# Mutating an antibody Fv against XisI

The target is XisI, a bacterial protein, and the sequence used here may be one domain of it. The antibody's site spans glutamate-rich helices and the loops beside them.

Target sequence: MDKLNQYQTIIQDLLLEHAKTKPAYGDIEVDVSFDAERHHYQIWHTGWLQKRWVHHCPMHFTIRNNKIWLLANSTEYDLAQELVEQGVPKQDIVLGFHPSYMRELSDYAVG

Starting Fv: VH: EVQLQQSGPELEKPGASVKISCKASGYTFTIGRINWVKQSNGKSLEWIGNILPAFDRTSYNQKFKGRATLTVDKSSSTAYMQLKSLTSEDSAVYYCARNYRFSSVLAYWGQGTTLTVSS VL: DIQMTQSPASLSASVGETVTITCRASKNIGKFLAWYQQKQGKSPQLLVYNSKILNEGVPSRFSGSGSGTQFSLKINSLQPEDFGSYYCQHYYIPPYTFGGGTKLEIK

Folding the sequences together gives this model.
């Protein structure tokens, strides 16, 4: 199987499952945004929490050079480990929200 | 403190099915994976698979896929492993185990459930 | 699947001796190796993870080493409570396979 197609499928399935859960408070919409041409896969939260406008991307993946880049995770879930449990090797996962020196200290790829 | 309490010993006939339970406490059940491990002949350890309770998301050792089914009951914080089409080779002790968060290392273990399959 | 080859299968030693158990992975697993101790009639218990990190409450006479494909568990100044079985396991990518075990018997 093409590695790119495999990783795209894993990411989309993961995000679709996470998107089924709405925030407990507020009038918040949860939407997925998949750009398969440029390989950006996101969940968005938009709406009102009391008097505050919420516009926030809690989960964001991209695929670059046959590696999965985790660009945002503001959830309590270990999204990188969820990829591992679905068969993505750790050397194909980059914690993109960390600077290079922190990625060198992690269990995942630097780039 | 994380605790995993398993159901009691099982005695079954070949061809039957069995369902072993693992009740968890001391952590947020929905985000913690429950792993299952088989120990044969008091020695050999085999990872069967795990489940993420929030989504019923499973990962199986291919050796057990199709024969083992992992499920959860979120309301009771209980994980289950079902084995179908039992043979004498399924006689073993079965453990549930919880990994550390952010890792798959098995940090917390249930007491084990002995399954005996005899004709 | 990544196979874990553990040796020796059994080992006898006296109190106070130093023993070493080894584990070889069929593929590079980085540092993602754990060691478990199992005493007779009990569940396995985590001793070492990430190849070298002692789990909470584990005596400092235990030490883990290695990375990639070759790993060791060393027990310095062996105590009577150290007898039992020892297993390595990788957790790099599923399936998370175990070594065959080492039974440590105290003379």
């Amino acid at each position: 199987m093409d590695k790119l197609n495999q990783y795209q499928t894993i990411i989309q399935d993961l995000l679709l499952e996470h998107a089924k859960t709405k925030p407990a408070y507020g009038d918040i919409e949860v939407d997925v945004s998949f750009d398969a041409e440029r390989h950006h896969y996101q969940i968005w939260h938009t709406g009102w929490l009391q008097k505050r406008w919420v516009h926030h991307c809690p989960m964001h993946f991209t695929i670059r050079n046959n590696k999965i880049w985790l660009l945002a995770n503001s959830t309590e879930y270990d999204l990188a480990q969820e990829l591992v449990e679905q068969g993505v090797p750790k050397q194909d996962i980059v914690l993109g929200f960390h600077p290079s020196y922190m990625r060198e200290l992690s269990d995942y790829a630097v780039g | 403190e994380v605790q995993l309490q398993q159901s009691g010993p099982e005695l079954e006939k070949p061809g039957a099915s069995v369902k072993i339970s693992c009740k968890a406490s001391g952590y947020t059940f929905t985000i913690g994976r429950i792993n299952w491990v088989k120990q044969s002949n008091g020695k050999s350890l085999e990872w069967i698979g795990n489940i993420l309770p929030a989504f019923d998301r499973t990962s199986y050792n291919q050796k057990f896929k199709g024969r083992a089914t992992l499920t959860v009951d979120k309301s009771s914080s209980t994980a289950y492993m079902q084995l179908k089409s039992l043979t004498s080779e399924d006689s073993a002790v079965y453990y549930c185990a919880r990994n550390y968060r952010f890792s798959s290392v098995l940090a917390y273990w249930g007491q084990g459930t002995t399954l005996t399959v005899s004709s | 699947d990544i196979q874990m080859t553990q040796s020796p299968a059994s080992l006898s030693a006296s109190v106070g001796e130093t023993v070493t158990i080894t584990c070889r992975a069929s593929k590079n697993i980085g540092k993602f190796l754990a060691w478990y101790q199992q005493k007779q009639g009990k569940s396995p218990q985590l001793l070492v993870y990430n190849s070298k990190i002692l789990n909470e409450g584990v005596p400092s006479r235990f030490s883990g080493s290695g990375s990639g494909t070759q790993f060791s568990l060393k027990i310095n100044s062996l105590q009577p409570e150290d007898f039992g079985s020892y297993y390595c396991q990788h957790y790099y990518i599923p399936p998370y396979t175990f070594g065959g075990g080492t039974k440590l018997e105290i003379k």

Every structure here is a computed model, and every outcome comes from assessing a modelled interface rather than from measurement. Numbering is sequential along each chain, not by an antibody scheme.

At the outset, the heavy chain covers target Glu17, His18 and Tyr77, the light chain lies over target Lys90, Gln91 and Asp107, and both meet at target Glu85. Each mutant is made from the working design, the best so far.

## Light F32Y and P94V

What happens when F32Y adds a hydroxyl in CDR-L1 and P94V replaces a proline in CDR-L3? Predicted affinity falls steeply, and the starting design stays. Light Phe32 originally rests against target Lys90 and Asp107, and light Pro94 against target Val84 and Glu85. The mutant cannot be placed reliably on the target, so no new contacts explain the fall.

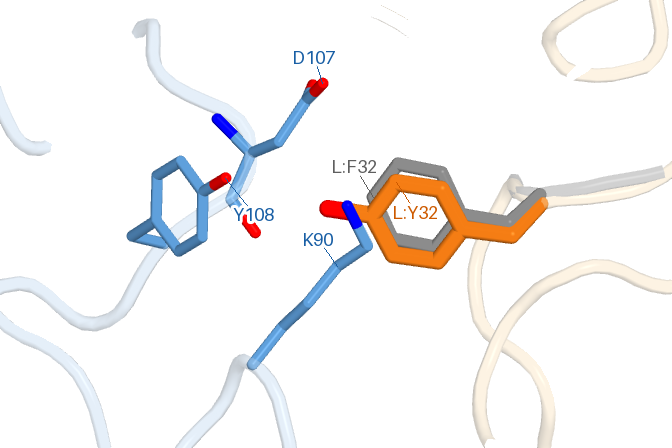
Light F32Y laid onto the earlier pose, with the old side chain gray, the new one orange, and target Lys90, Asp107 and Tyr108 blue. These views use one predicted model apiece and draw its polar contacts as dashes; the discussion ignores those that don't recur across predictions.

## Heavy F55R and S104L

How do F55R in CDR-H2 and S104L in CDR-H3 fare? The mutant scores far below the working design, and its position on the target is uncertain. Heavy Phe55 had covered target Glu17, His18 and Tyr77, while heavy Ser104 had hydrogen-bonded to target Gln81 and Glu85. Arginine lacks the aromatic face and leucine the hydroxyl, so either loss could matter.

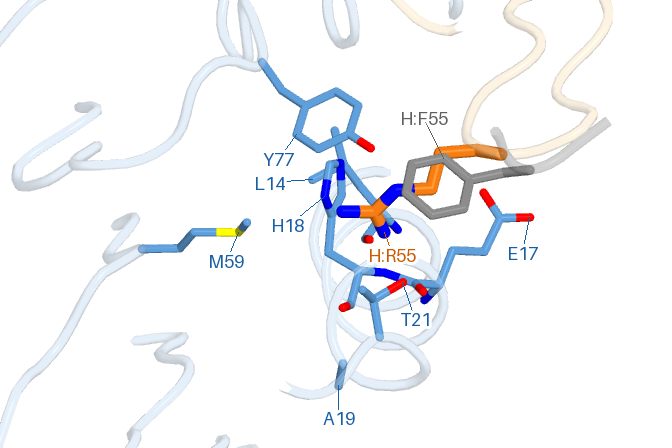
Heavy F55R laid onto the earlier pose, near target Glu17, His18 and Tyr77.

## Heavy R33P and F55L

And R33P in CDR-H1, with F55L? This is a much poorer predicted binder, again without a trustworthy placement. Proline removes the long heavy Arg33 side chain that lay along target Glu85 and may distort the loop. Leucine keeps heavy position 55 hydrophobic but offers no flat ring.

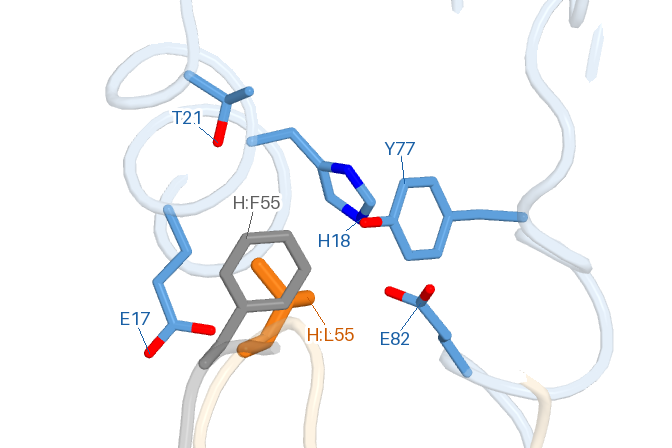
Heavy F55L laid onto the earlier pose, near target Glu17, His18 and Tyr77.

## Heavy N99R and light Y91D

What if N99R puts a positive charge in CDR-H3 and Y91D a negative one in CDR-L3? Predicted affinity rises, and both mutations enter the working design. Where light Tyr91 only grazed target Lys90, aspartate forms a salt bridge. Heavy Arg99 just reaches target Gln81, whereas asparagine had no lasting contact.

Heavy Arg33 also gains a salt bridge to target Glu82, and heavy Ser104 trades target Glu85 for Lys90, although heavy Arg101 loses its bond to the target Glu76 backbone. Better charge pairing is a plausible reason, but neither mutation is tested alone.

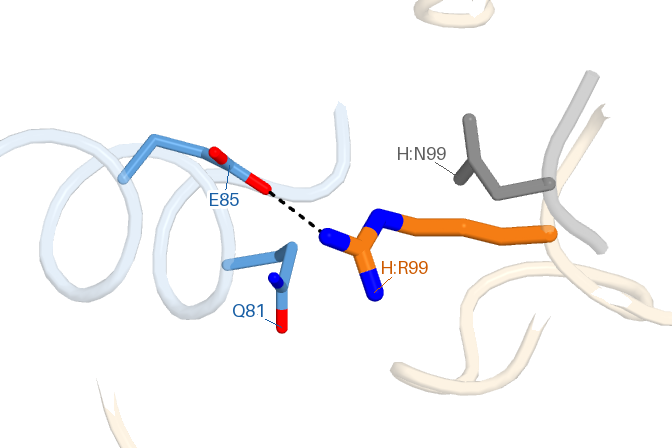
Heavy N99R with target Gln81 and Glu85.

## Heavy A54H and light I93M

Where do A54H in CDR-H2 and I93M in CDR-L3 take us? The mutant scores below the working design and is dropped. Heavy His54 keeps alanine's contact with target Tyr77 and adds a hydrogen bond to target Thr21. Light Met93 settles against target Gly87, which isoleucine only brushed. These apparent gains do not explain the decline.

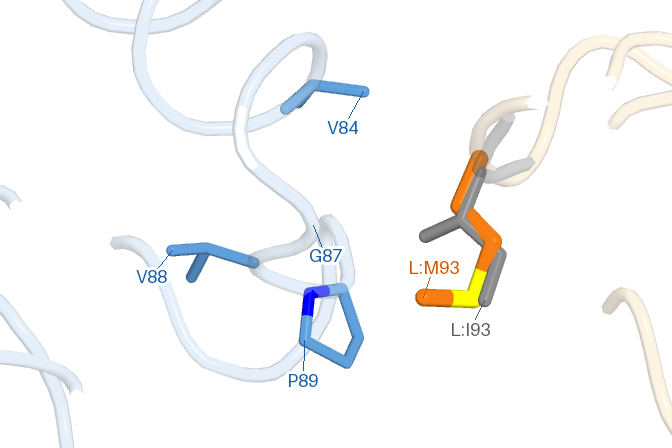
Light I93M with target Val84, Gly87, Val88 and Pro89.

## Heavy S104N and light K31M

What follows from S104N in CDR-H3 and K31M in CDR-L1? Predicted affinity falls sharply. Heavy Asn104 hydrogen-bonds to target Gln81 instead of Lys90. Light Lys31 had a salt bridge to target Asp107, and neutral methionine finds no stable partner. Disturbing this polar patch may be the cost.

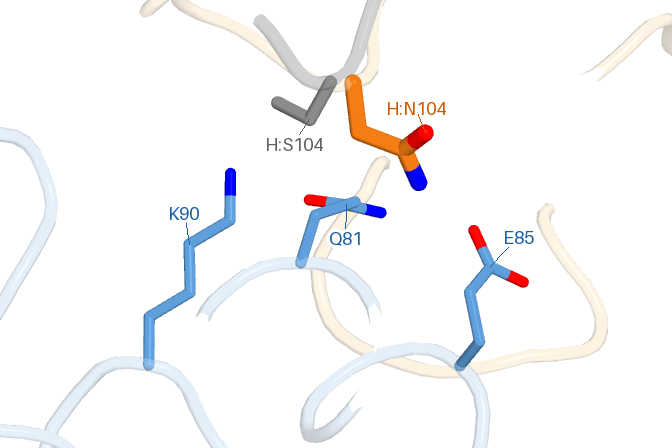
Heavy S104N with target Gln81, Glu85 and Lys90.

## Light G30V and P94V

How about valines in CDR-L1 and CDR-L3, through G30V and P94V? The mutant is a better predicted binder and becomes the working design. Light Val30 gives target Gln91 a side chain to lean on, which glycine could not, and light Val94 keeps proline's contact with target Glu85.

Light Tyr92 gains a main-chain hydrogen bond with target Lys90 while losing its bond to target Gln91, and light Tyr96 now bonds to target Gln81. A closer fit may outweigh the lost salt bridge between light Lys31 and target Asp107.

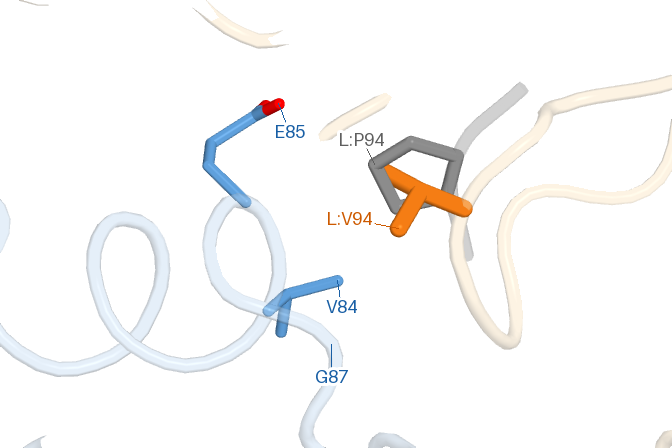
Light P94V with target Val84, Glu85 and Gly87.

## Heavy F55H and light Y96H

What do histidines bring, with F55H in CDR-H2 and Y96H in CDR-L3? They give a poorer predicted binder. Heavy His55 retains phenylalanine's neighbours, but light His96 loses tyrosine's hydrogen bonds to target Gln81 and Glu85, probably because it is too short. Heavy Arg57 also loses its salt bridge to target Glu17.

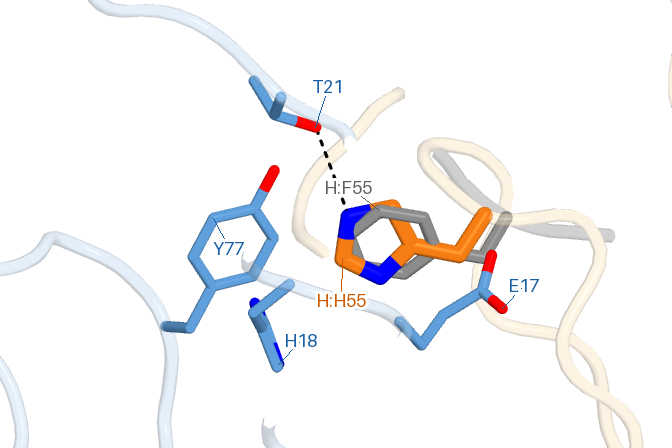
Heavy F55H with target Glu17, His18, Thr21 and Tyr77.

## Light K31L and Y92M

Which way do K31L in CDR-L1 and Y92M in CDR-L3 move things? The mutant scores far below the working design. Leucine cannot make the hydrogen bond that light Lys31 donated to the target Ser106 backbone. Light Met92 preserves tyrosine's contacts along target Pro89 to Gln91, so suspicion leans toward the lost lysine, though the bridge from heavy Arg33 to target Glu82 disappears too.

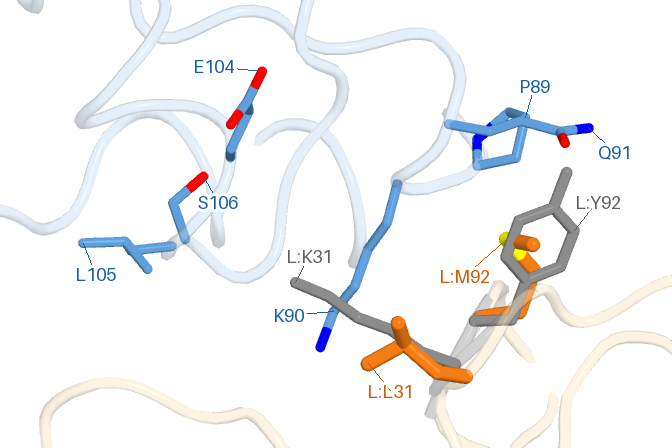
Light Y92M and K31L with target Pro89, Lys90, Gln91 and Ser106.

## Heavy L52R and S59P

How does CDR-H2 respond to L52R and S59P? Predicted affinity falls a long way, and no dependable complex emerges. Heavy Leu52 had merely skimmed target Glu82, while heavy Ser59 had hydrogen-bonded to the target Glu85 backbone. Proline has no hydrogen-bond donor and may strain the chain, but the arginine could contribute as well.

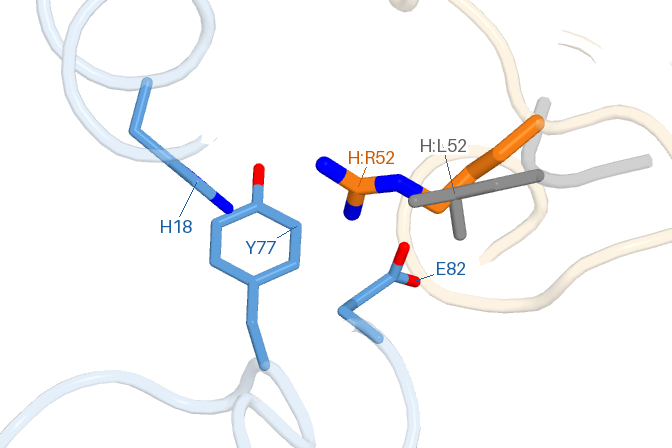
Heavy L52R with target His18, Tyr77 and Glu82.

## Light F32Y and I93M

What happens when F32Y and I93M are paired with each other? The mutant scores above the working design and replaces it. Light Tyr32 keeps the ring against target Lys90 and Asp107 and adds hydrogen bonds to target Gln91 and the Asp107 backbone, a plausible benefit of its hydroxyl. Light Met93 holds target Pro89 but leaves Gly87.

The gain comes even though light Asp91 now sits near the like charge of target Asp107 and heavy Arg57 loses its bridge to target Glu17. Both mutations appeared in rejected mutants, so a pair's result is no verdict on each member.

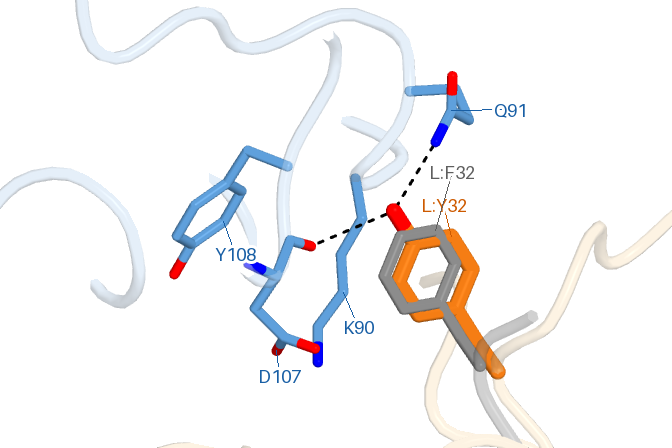
Light F32Y with target Lys90, Gln91, Asp107 and Tyr108.

## Light Y32T and Y96S

What if Y32T and Y96S put the hydroxyls on short side chains? The result is a far poorer predicted binder. Light Thr32 still touches target Asp107 but loses tyrosine's hydrogen bonds. Light Ser96 loses hold of target Gln81, Val84 and Glu85 altogether. The hydroxyls presumably fall short of their old partners.

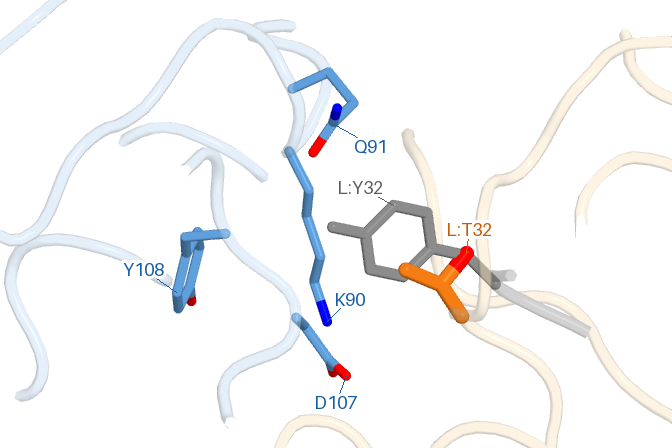
Light Y32T with target Lys90, Gln91, Asp107 and Tyr108.

## Heavy A54K and light D91Y

And A54K, with D91Y restoring the original tyrosine? Predicted affinity falls. Heavy Lys54 lies against target Tyr77 as alanine did, finding no acidic partner. Light Tyr91 removes the like charge near target Asp107 but gives up the salt bridge to target Lys90, suggesting that the bridge is worth the repulsion.

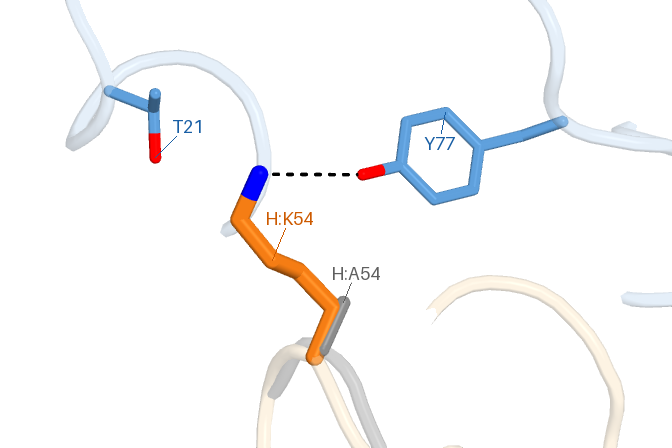
Heavy A54K with target Thr21 and Tyr77.

## Heavy A54L and S59Y

What does added bulk in CDR-H2 do, through A54L and S59Y? This mutant scores far below the working design. Heavy Leu54 stays on target Tyr77, but heavy Phe55 comes off that ring. Heavy Tyr59 loses serine's hydrogen bond to the target Glu85 backbone and hardly meets that residue. Crowding at either position could be responsible.

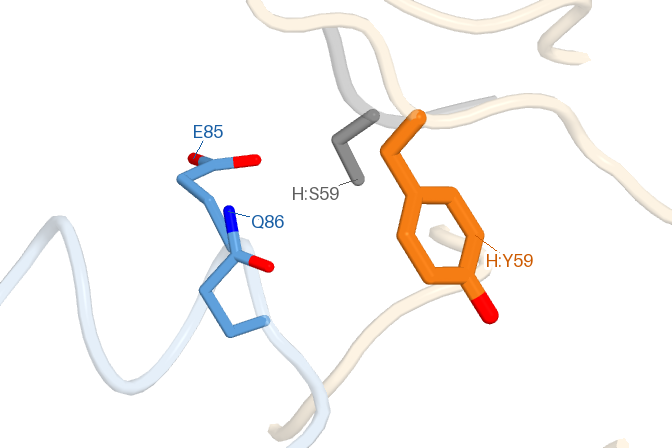
Heavy S59Y with target Glu85 and Gln86.

## Heavy R99L and light Y32P

What should we expect from R99L in CDR-H3 and Y32P in CDR-L1? Predicted affinity is about level, and the working design stays. Heavy Arg99 has by now formed a salt bridge with target Asp78, which leucine loses while still touching target Gln81. Light Pro32 contacts target Lys90 and Asp107 without tyrosine's hydrogen bonds.

New packing, heavy Leu52 against target Glu82 and heavy Phe102 against target Asp78, may compensate. Neither replaced residue looks indispensable.

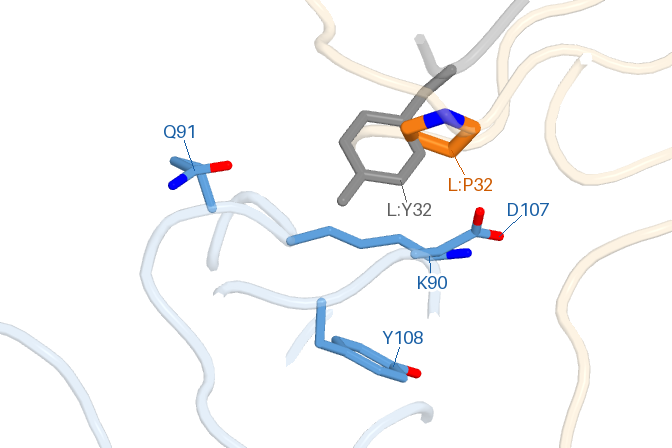
Light Y32P with target Lys90, Gln91, Asp107 and Tyr108.

## Heavy R57F and light Y96F

How do phenylalanines fare, as R57F in CDR-H2 and Y96F in CDR-L3? The mutant is a poorer predicted binder. Heavy Phe57 rests on target Glu17, where arginine lay against target Gln86. Light Phe96 keeps its ring on target Val84 and Glu85 but cannot hydrogen-bond to target Gln81 or Glu85. The missing hydroxyl is a likely cause, though it is not isolated.

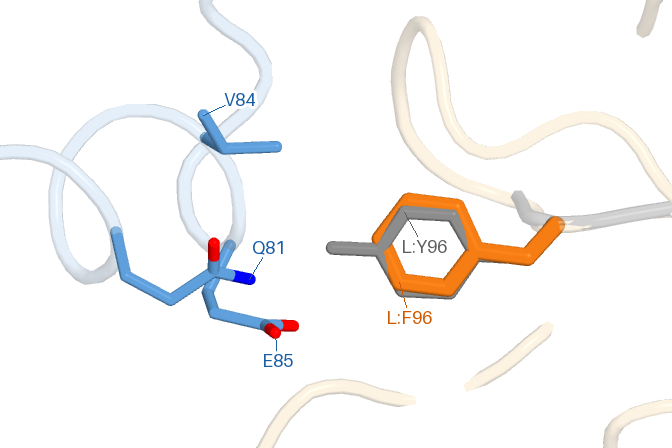
Light Y96F with target Gln81, Val84 and Glu85.

## Heavy L52R and F102Y

What about L52R alongside F102Y in CDR-H3? Predicted affinity falls markedly, and neither is kept. Heavy Arg52 turns leucine's faint contact with target Glu82 into a salt bridge, and heavy Tyr102 stays on the fringe near target Asp107, like phenylalanine. The contacts leave the fall unexplained, and a new salt bridge is evidently no guarantee.

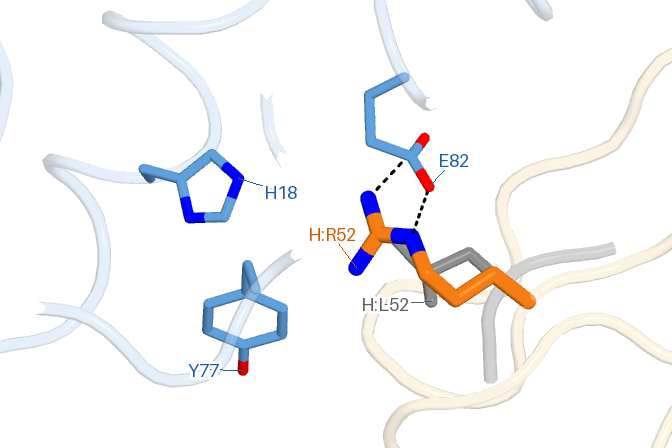
Heavy L52R with target His18, Tyr77 and Glu82.

## What XisI wants from a binder

The best design carries heavy N99R and light G30V, F32Y, Y91D, I93M and P94V. It is a far better predicted binder than the start, with a confidently modelled interface.

Final Fv: VH: EVQLQQSGPELEKPGASVKISCKASGYTFTIGRINWVKQSNGKSLEWIGNILPAFDRTSYNQKFKGRATLTVDKSSSTAYMQLKSLTSEDSAVYYCARRYRFSSVLAYWGQGTTLTVSS VL: DIQMTQSPASLSASVGETVTITCRASKNIVKYLAWYQQKQGKSPQLLVYNSKILNEGVPSRFSGSGSGTQFSLKINSLQPEDFGSYYCQHDYMVPYTFGGGTKLEIK

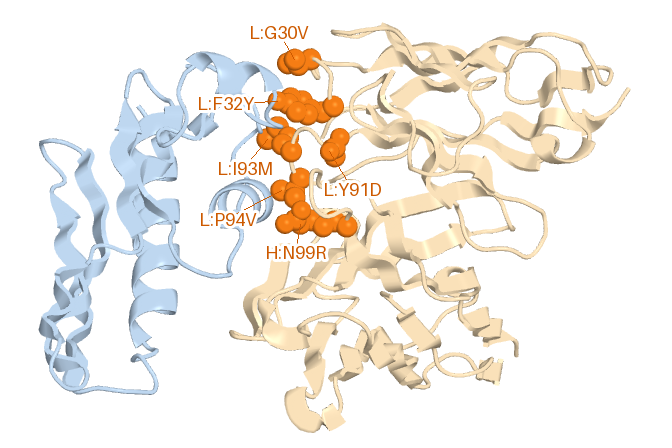
The final complex, with the target pale blue, the binder pale orange and side chains that differ from the start as orange spheres.

Because mutations come in pairs, each positional preference is an inference. Around target Gln81 and Glu85, the predictions favor hydrogen-bonding side chains of suitable reach: tyrosine at light 96 and a small serine at heavy 59, alongside heavy Asn50 and Arg33. At target Lys90, they favor aspartate at light 91 and serine at heavy 104.

Along the neighbouring target loops, they favor valine at light 30 against target Gln91 and lysine at light 31 as a donor to the target Ser106 backbone. Tyrosine suits light 92 and 32, though proline at light 32 is tolerated together with heavy R99L. Over target His18 and Tyr77, they favor aromatic heavy Phe55 beside a small heavy Ala54.

The predictions argue against enlarging heavy 54 or 104, replacing heavy Ser59 or light Tyr96, making light 31 hydrophobic, or putting arginine at heavy 52, however acidic the surface facing it.